Editing a nanobody against a nucleotidyltransferase domain

The surface this nanobody covers combines a helix near the target's N-terminus, a short helix and loop, and a greasy strand near the C-terminus. The target is a polymerase beta nucleotidyltransferase domain-containing protein from unclassified Candidatus Margulisiibacteriota. All structures and binding effects here are computed, and none has been tested experimentally.

Target sequence: MTRQQYLEIIKNKIKKYNVLSVYIFGSYAKGTDQENSDIDLLMILDDDQQTEQVVNALSIELFPREYPIDILAYTRNQIKSKLKWNTFFQSIKKEGILIYGQDVIRVD

Starting nanobody: QVQLQESGGGLVQAGGSLRLSCAASGSDDDIKHSGWYRQAPGKQREFVAISLKRLIFYAGSVKGRFTISRDNAKNTVYLQMNSLEPEDTAVYYCNVFYENENYWGQGTQVTVSA

Backbone model:
């Protein structure tokens, strides 16, 4: 199974969790990825959702992992708060690439 | 300072095809990634297609119908849109990532009539 195929499986699995958007970040977004690089994903959920429960359920569905992958999940309000002063999330706003759903980070 | 010029939009009947072009000027061929997004009236801008170094992604609603490609000699990104549906009606935006900056086109209107 290729990384491309694995990510398509993940995108299909997240549909049932009503995920608003998914961004790829880190080395894949910067174009500096190598063969062993982790795939870094940020999921954004609506504010009425329990992010920990969604990540736990998805992690169970993905066990065992085919590729090294990191999944972070936050609600829309949590991201808005993080973007104000957290340099890690500001870097995702700059370099993150929307690969699923709507662009909720760069909304004017 | 990269400038993007989009073309190829217009009015087409359902089932038809269009090819969008995005010519990048002011950059060399070291664009790290490129893509297409769209925004329909009253909706948020959404992902359509993105080309990274090792990966290509399509929105589920366009997979199998749309194809992103790039001509490095012309420094141009394309979106081939086949089997168009009225739900594809939107303003389509080109995006490139070059020298740690995102650049956006001004958008081109695609209208698909029933």

Numbering runs sequentially along each chain, without an antibody scheme. The binder's CDR2 spans the target's first helix (R3 to K11), Y28 and D33. Its framework lies along target residues L98 to D103, and CDR3 meets target K94 and E95. Each variant is compared with the working design, the best so far.

1. How does K53N fare against the working design? Result: Far worse, by prediction. Binder K53, in CDR2, hydrogen-bonds to the backbone of target D33. With asparagine, the complex cannot be modelled reliably, which suggests that lysine's reach or charge matters.

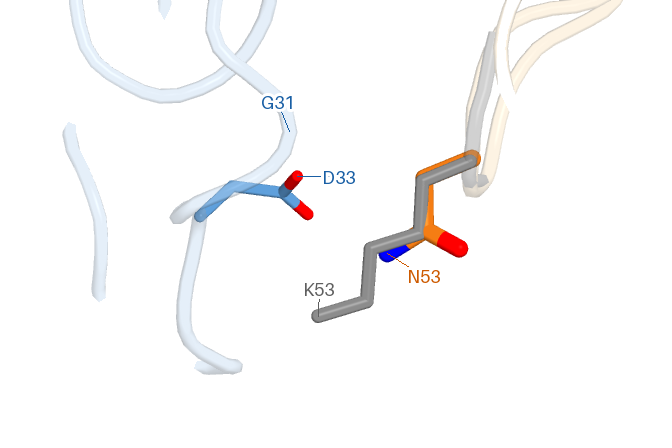
K53N near target G31 and D33, with the old side chain gray, the new one orange and target residues blue. Throughout, dashed lines are the polar contacts of just the one model drawn; the text goes by what most predictions agree on, which may be fewer bonds.

2. Should R54E go into affinity maturation? Result: Optional; predicted binding is about the same. Binder R54 touches target Q34 and forms a salt bridge with D33, while glutamate only grazes target R3, Q4 and Y28. Binder K53 takes over the salt bridge, possibly offsetting the loss.

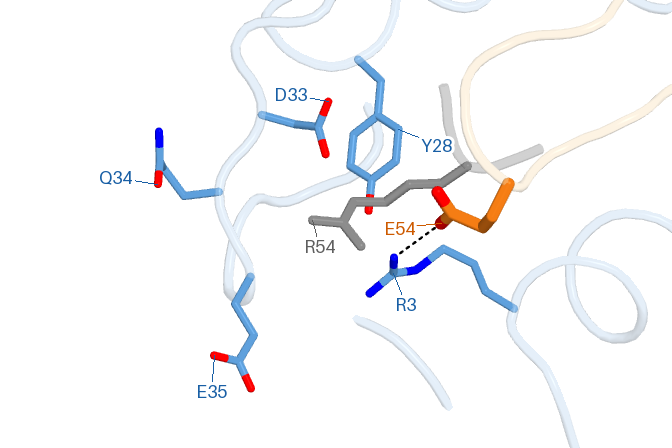
R54E with target R3, Y28, D33 and Q34.

3. Is the effect of N100V on affinity positive, negative or null? Result: Essentially null in the model. Either side chain at this CDR3 position only brushes target K94 and E95, so little seems to depend on its polarity.

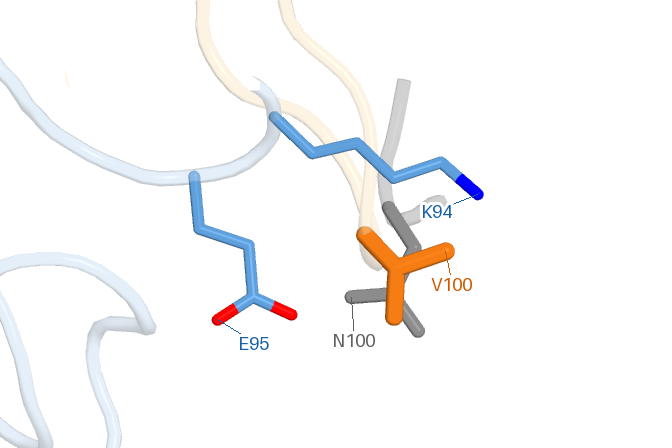
N100V beside target K94 and E95.

4. Would you expect H33F/F57Y to destabilise the complex? Result: Yes, it is likely much less stable. In CDR1, binder H33 touches target I97 and hydrogen-bonds to the A29 backbone, which a phenylalanine side chain cannot do. In CDR2, F57 rests against target L7, K11 and I99, where tyrosine adds a hydroxyl. No dependable placement emerges, and either edit could be responsible.

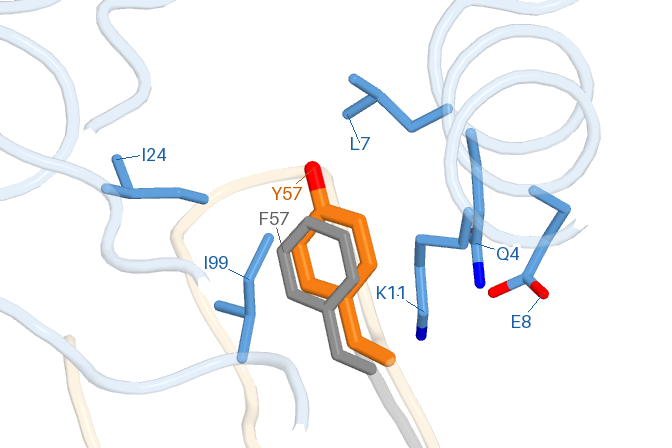
F57Y among target L7, E8, K11 and I99.

5. Say we engineer in L52V/K53T: gain, loss or no real change? Result: A large predicted loss. Valine shortens a binder side chain that reaches target I24 and I97, while threonine replaces the lysine bonded to the target's D33 backbone. The binding arrangement becomes uncertain, and the two effects cannot be separated.

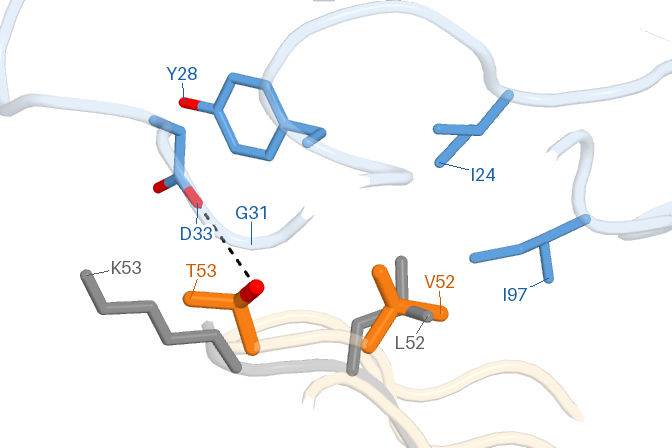
L52V/K53T with target I24, D33 and I97.

6. Good or bad for binding: K53S? Result: Very bad, as computed. As with asparagine, no trustworthy complex forms in the model. Serine can hydrogen-bond, but it is short and uncharged, so polarity alone appears insufficient opposite target D33.

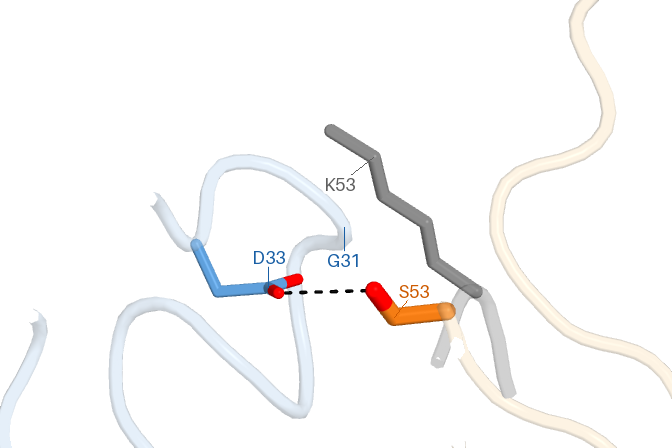
K53S near target G31 and D33.

7. How does R54Q compare with the working design? Result: About equal in predicted binding. Glutamine gives up arginine's contacts with target D33 and Q34 and only skims Q4. Binder K53 again picks up the salt bridge to D33, so a positive charge at binder position 54 looks dispensable.

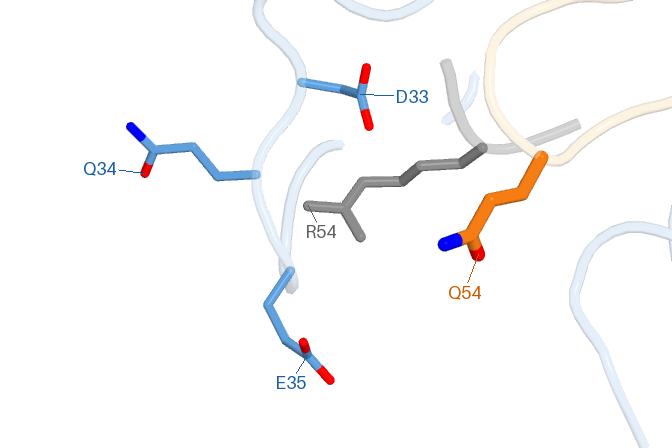
R54Q beside target D33, Q34 and E35.

8. Should F97L go into affinity maturation? Result: Yes; it is predicted to boost binding. Both side chains at this CDR3 position touch target E95, and the gains come elsewhere. Binder H33 adds contact with target K30 and a hydrogen bond to the Y28 backbone, while framework Y37 bonds to the target's L98 backbone. The smaller leucine may let these neighbours settle closer. F97L joins the working design.

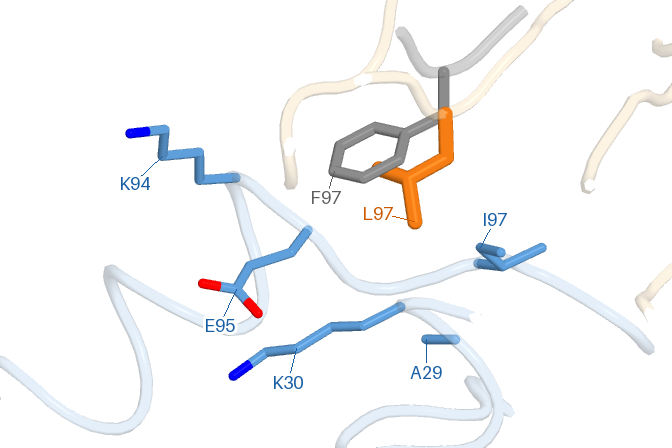
F97L with target K30, E95 and I97.

9. Is the effect of I50N/I56M positive, negative or null? Result: Strongly negative in the prediction. Binder I50 lies against target I97, a greasy partner poorly suited to asparagine. Binder I56 hydrogen-bonds to target Q4 through its backbone, which methionine could also do. Chemistry points toward I50N, but the model is too uncertain to show contacts and neither edit is tested alone.

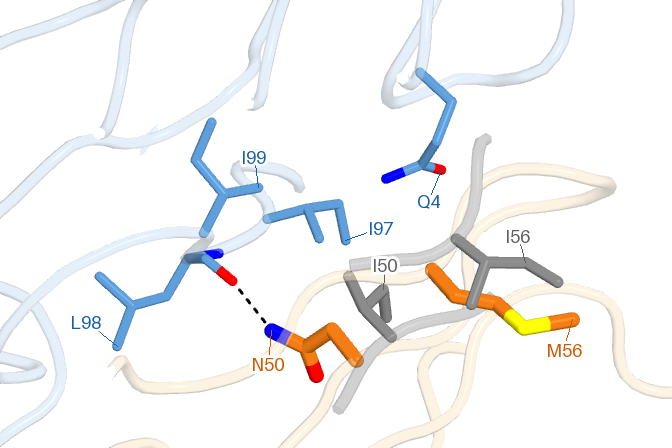
I50N/I56M with target Q4, I97 and I99.

10. Would you expect F57L to destabilise the complex? Result: No, it is likely much more stable. Binder position 57 sits between the target's first helix and its strand. Leucine keeps the contacts with target L7 and I99 and drops the one with K11, while binder R54 gains contact with target Y28. A compact nonpolar side chain probably fits this space better than a ring. F57L is carried forward.

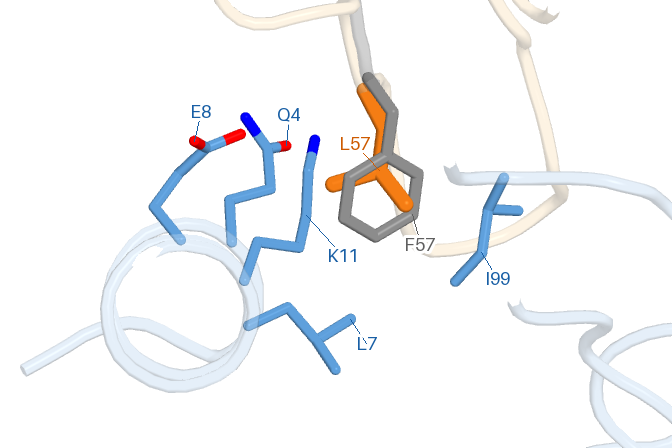
F57L among target L7, K11 and I99.

11. Say we introduce K53R/R54E: gain, loss or no real change? Result: A predicted gain. In the working design, binder R54 pairs with target D33 but also sits near the like charge of target R3. Now E54 forms a salt bridge with R3 and a hydrogen bond with target Y28. Binder R53 trades lysine's backbone bond for a salt bridge to D33 and leans on Y28. Each charge faces its opposite, which plausibly outweighs the contacts lost by binder H33 and L57. R54E alone was neutral on an earlier design and K53R is untested alone, so the credit goes to the pair, and both are kept.

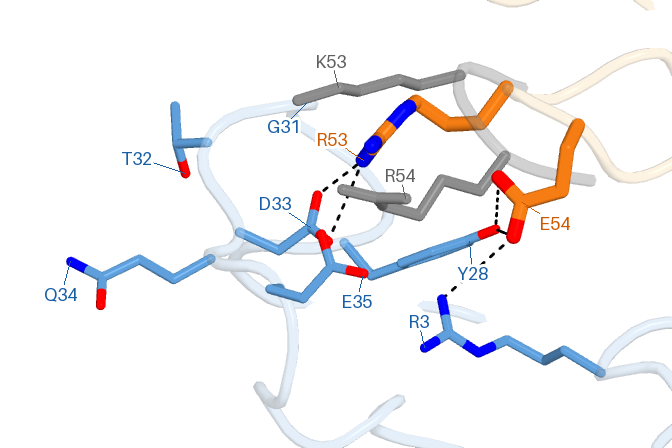
K53R/R54E with target R3, Y28 and D33.

12. Good or bad for binding: L55D? Result: Neither, according to the model. Binder L55 nestles among target R3, Q4, L7 and Y28. Aspartate loses L7 but gains a salt bridge with R3 and a hydrogen bond with Y28, while binder R53 and E54 let go of Y28. The trade appears even, and leucine stays.

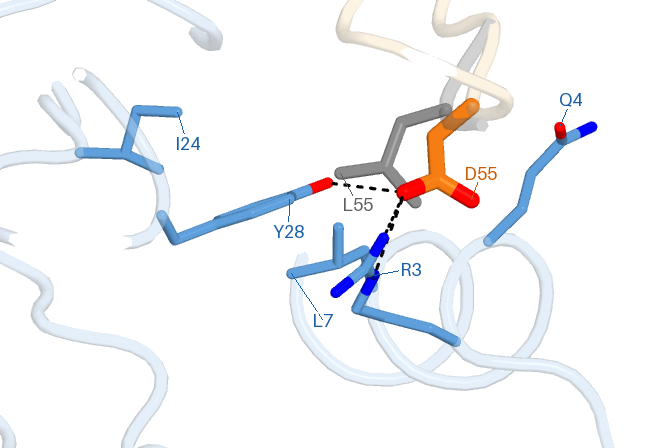
L55D among target R3, Q4, L7 and Y28.

13. How does D28I/L52I fare against the working design? Result: Worse, by prediction. Binder position 28, in CDR1, has no lasting target contact before or after. At binder position 52, isoleucine keeps target Y28 and I97 but loses I24, and binder I50 loses target I99. Earlier branching may spoil the fit, though D28I could also contribute.

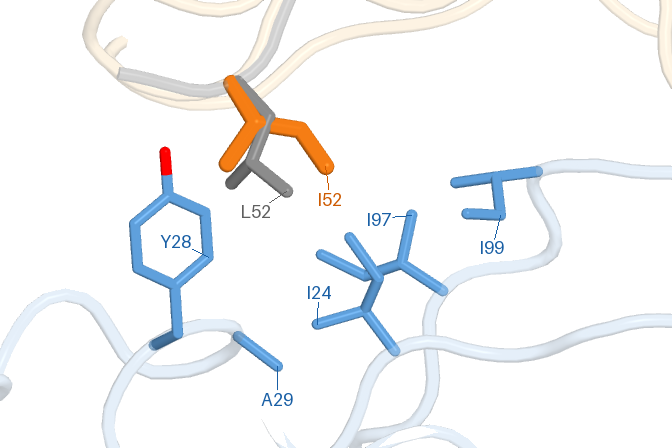
L52I with target I24, Y28 and I97.

14. Should E99K go into affinity maturation? Result: Optional; modelled binding barely changes. Neither residue at this CDR3 position engages the target steadily, which probably explains why reversing the charge does so little. The edit is not kept.

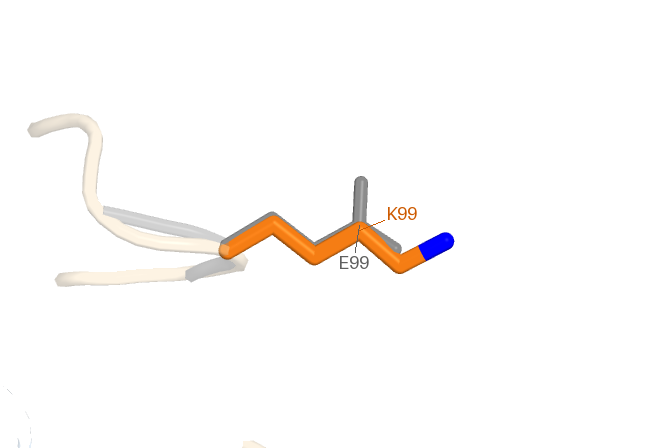
E99K, with no target residue close enough to draw.

15. Is the effect of L55N positive, negative or null? Result: Negative, as computed. Asparagine hydrogen-bonds to target Y28 and the Q4 backbone but loses leucine's contact with L7. Unlike aspartate, it offers no salt bridge to target R3, and binder E54 loses its own. Giving up leucine here seems affordable only with a charge pair in return.

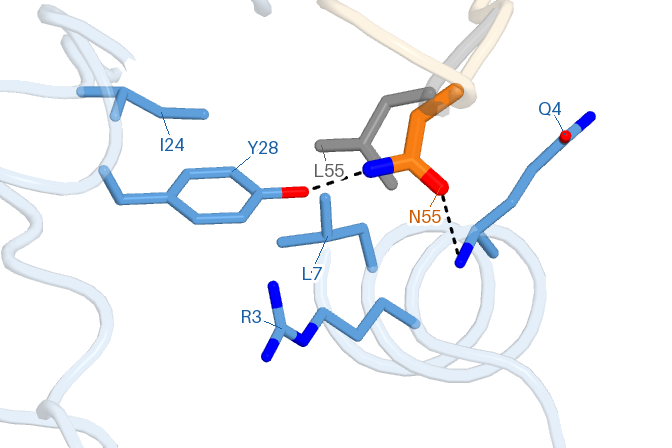
L55N among target R3, Q4, L7 and Y28.

16. Would you expect L57F to destabilise the complex? Result: Yes, a large loss of stability is predicted. Binder L57 now touches target E8 and I99. The restored ring lies against target L7, E8 and K11 but misses I99. Extra contact with the helix does not compensate, again suggesting that leucine's shape fits better.

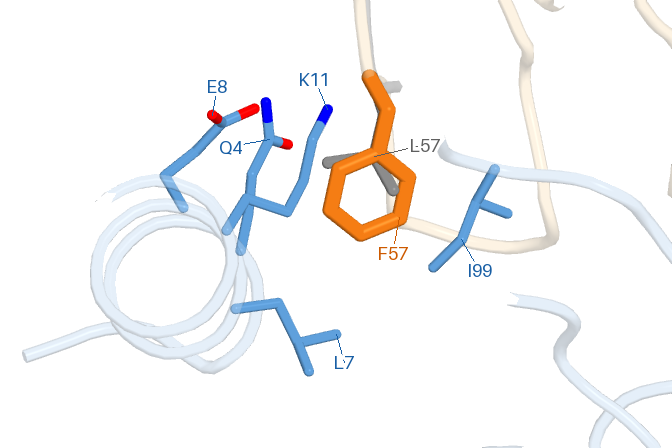
L57F with target L7, E8, K11 and I99.

17. Say we make L57N/Y58W: gain, loss or no real change? Result: A large computed loss. Binder N57 hydrogen-bonds to target E8 and K11 but leaves I99, and binder R53 and E54 lose hold of target Y28. Binder W58 keeps tyrosine's backbone bond to target K11. Lost nonpolar contact is a plausible cause, though the larger tryptophan cannot be ruled out.

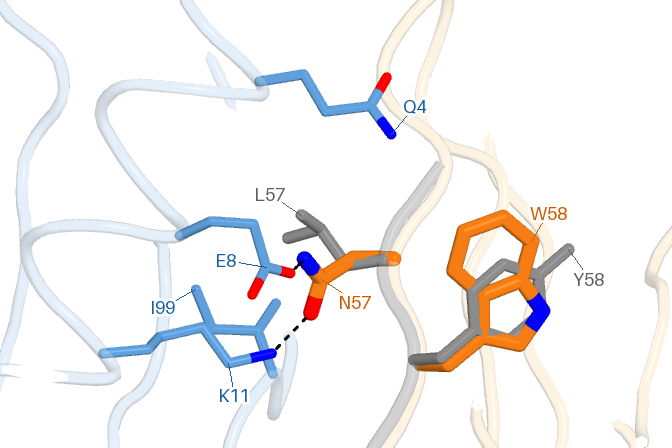
L57N/Y58W with target E8, K11 and I99.

18. Good or bad for binding: N102Q? Result: Neither; predicted binding holds roughly level. Binder N102, in CDR3, hydrogen-bonds to the backbones of target K94 and G96. The longer glutamine keeps G96, loses K94 and reaches target R106, apparently a fair exchange. Asparagine stays.

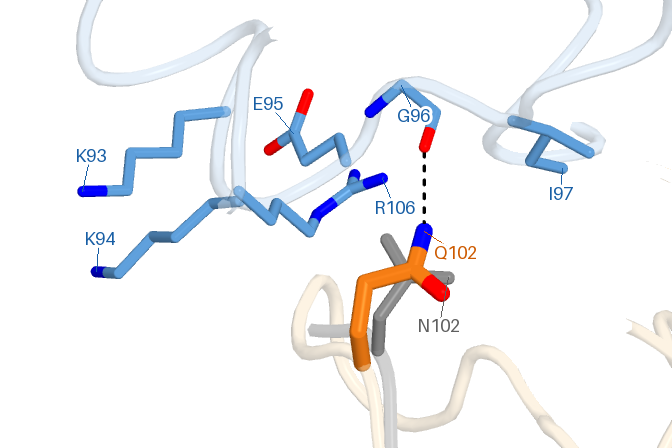
N102Q with target K94, G96 and R106.

The best design overall comes from variant 11 and carries K53R/R54E/F57L/F97L. It has a confidently modelled interface and is predicted to bind far better than the starting nanobody.

Final sequence: QVQLQESGGGLVQAGGSLRLSCAASGSDDDIKHSGWYRQAPGKQREFVAISLRELILYAGSVKGRFTISRDNAKNTVYLQMNSLEPEDTAVYYCNVLYENENYWGQGTQVTVSA

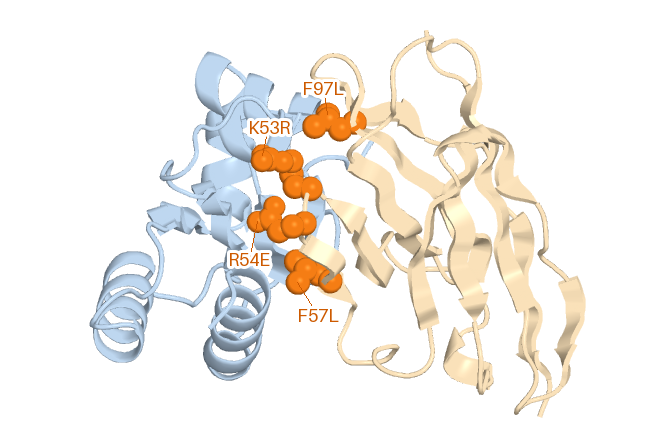
The final complex, with the target pale blue, the binder pale orange and side chains changed from the start as orange spheres.

What does this target want from a binder? The predictions favor a nonpolar CDR2 core, with I50, L52 and especially L57 covering target I24, Y28, I97 and I99. Beside it, they favor a long positive side chain at binder 53 facing target D33, with arginine there and glutamate at 54, facing target R3, the best pairing tried. Binder 55 takes leucine or aspartate, and 97 prefers leucine to phenylalanine. Framework Y37, R45 and F47 hold the target's strand and following loop in the model, though they are never varied. Binder positions 99, 100 and 102 tolerate the edits tried.

The predictions argue against short neutral residues at binder 53, phenylalanine at 57 and asparagine at 55. Edits at 33, 50 and 52, and polar residues at 57, also warrant caution, although their losses appear only in paired edits.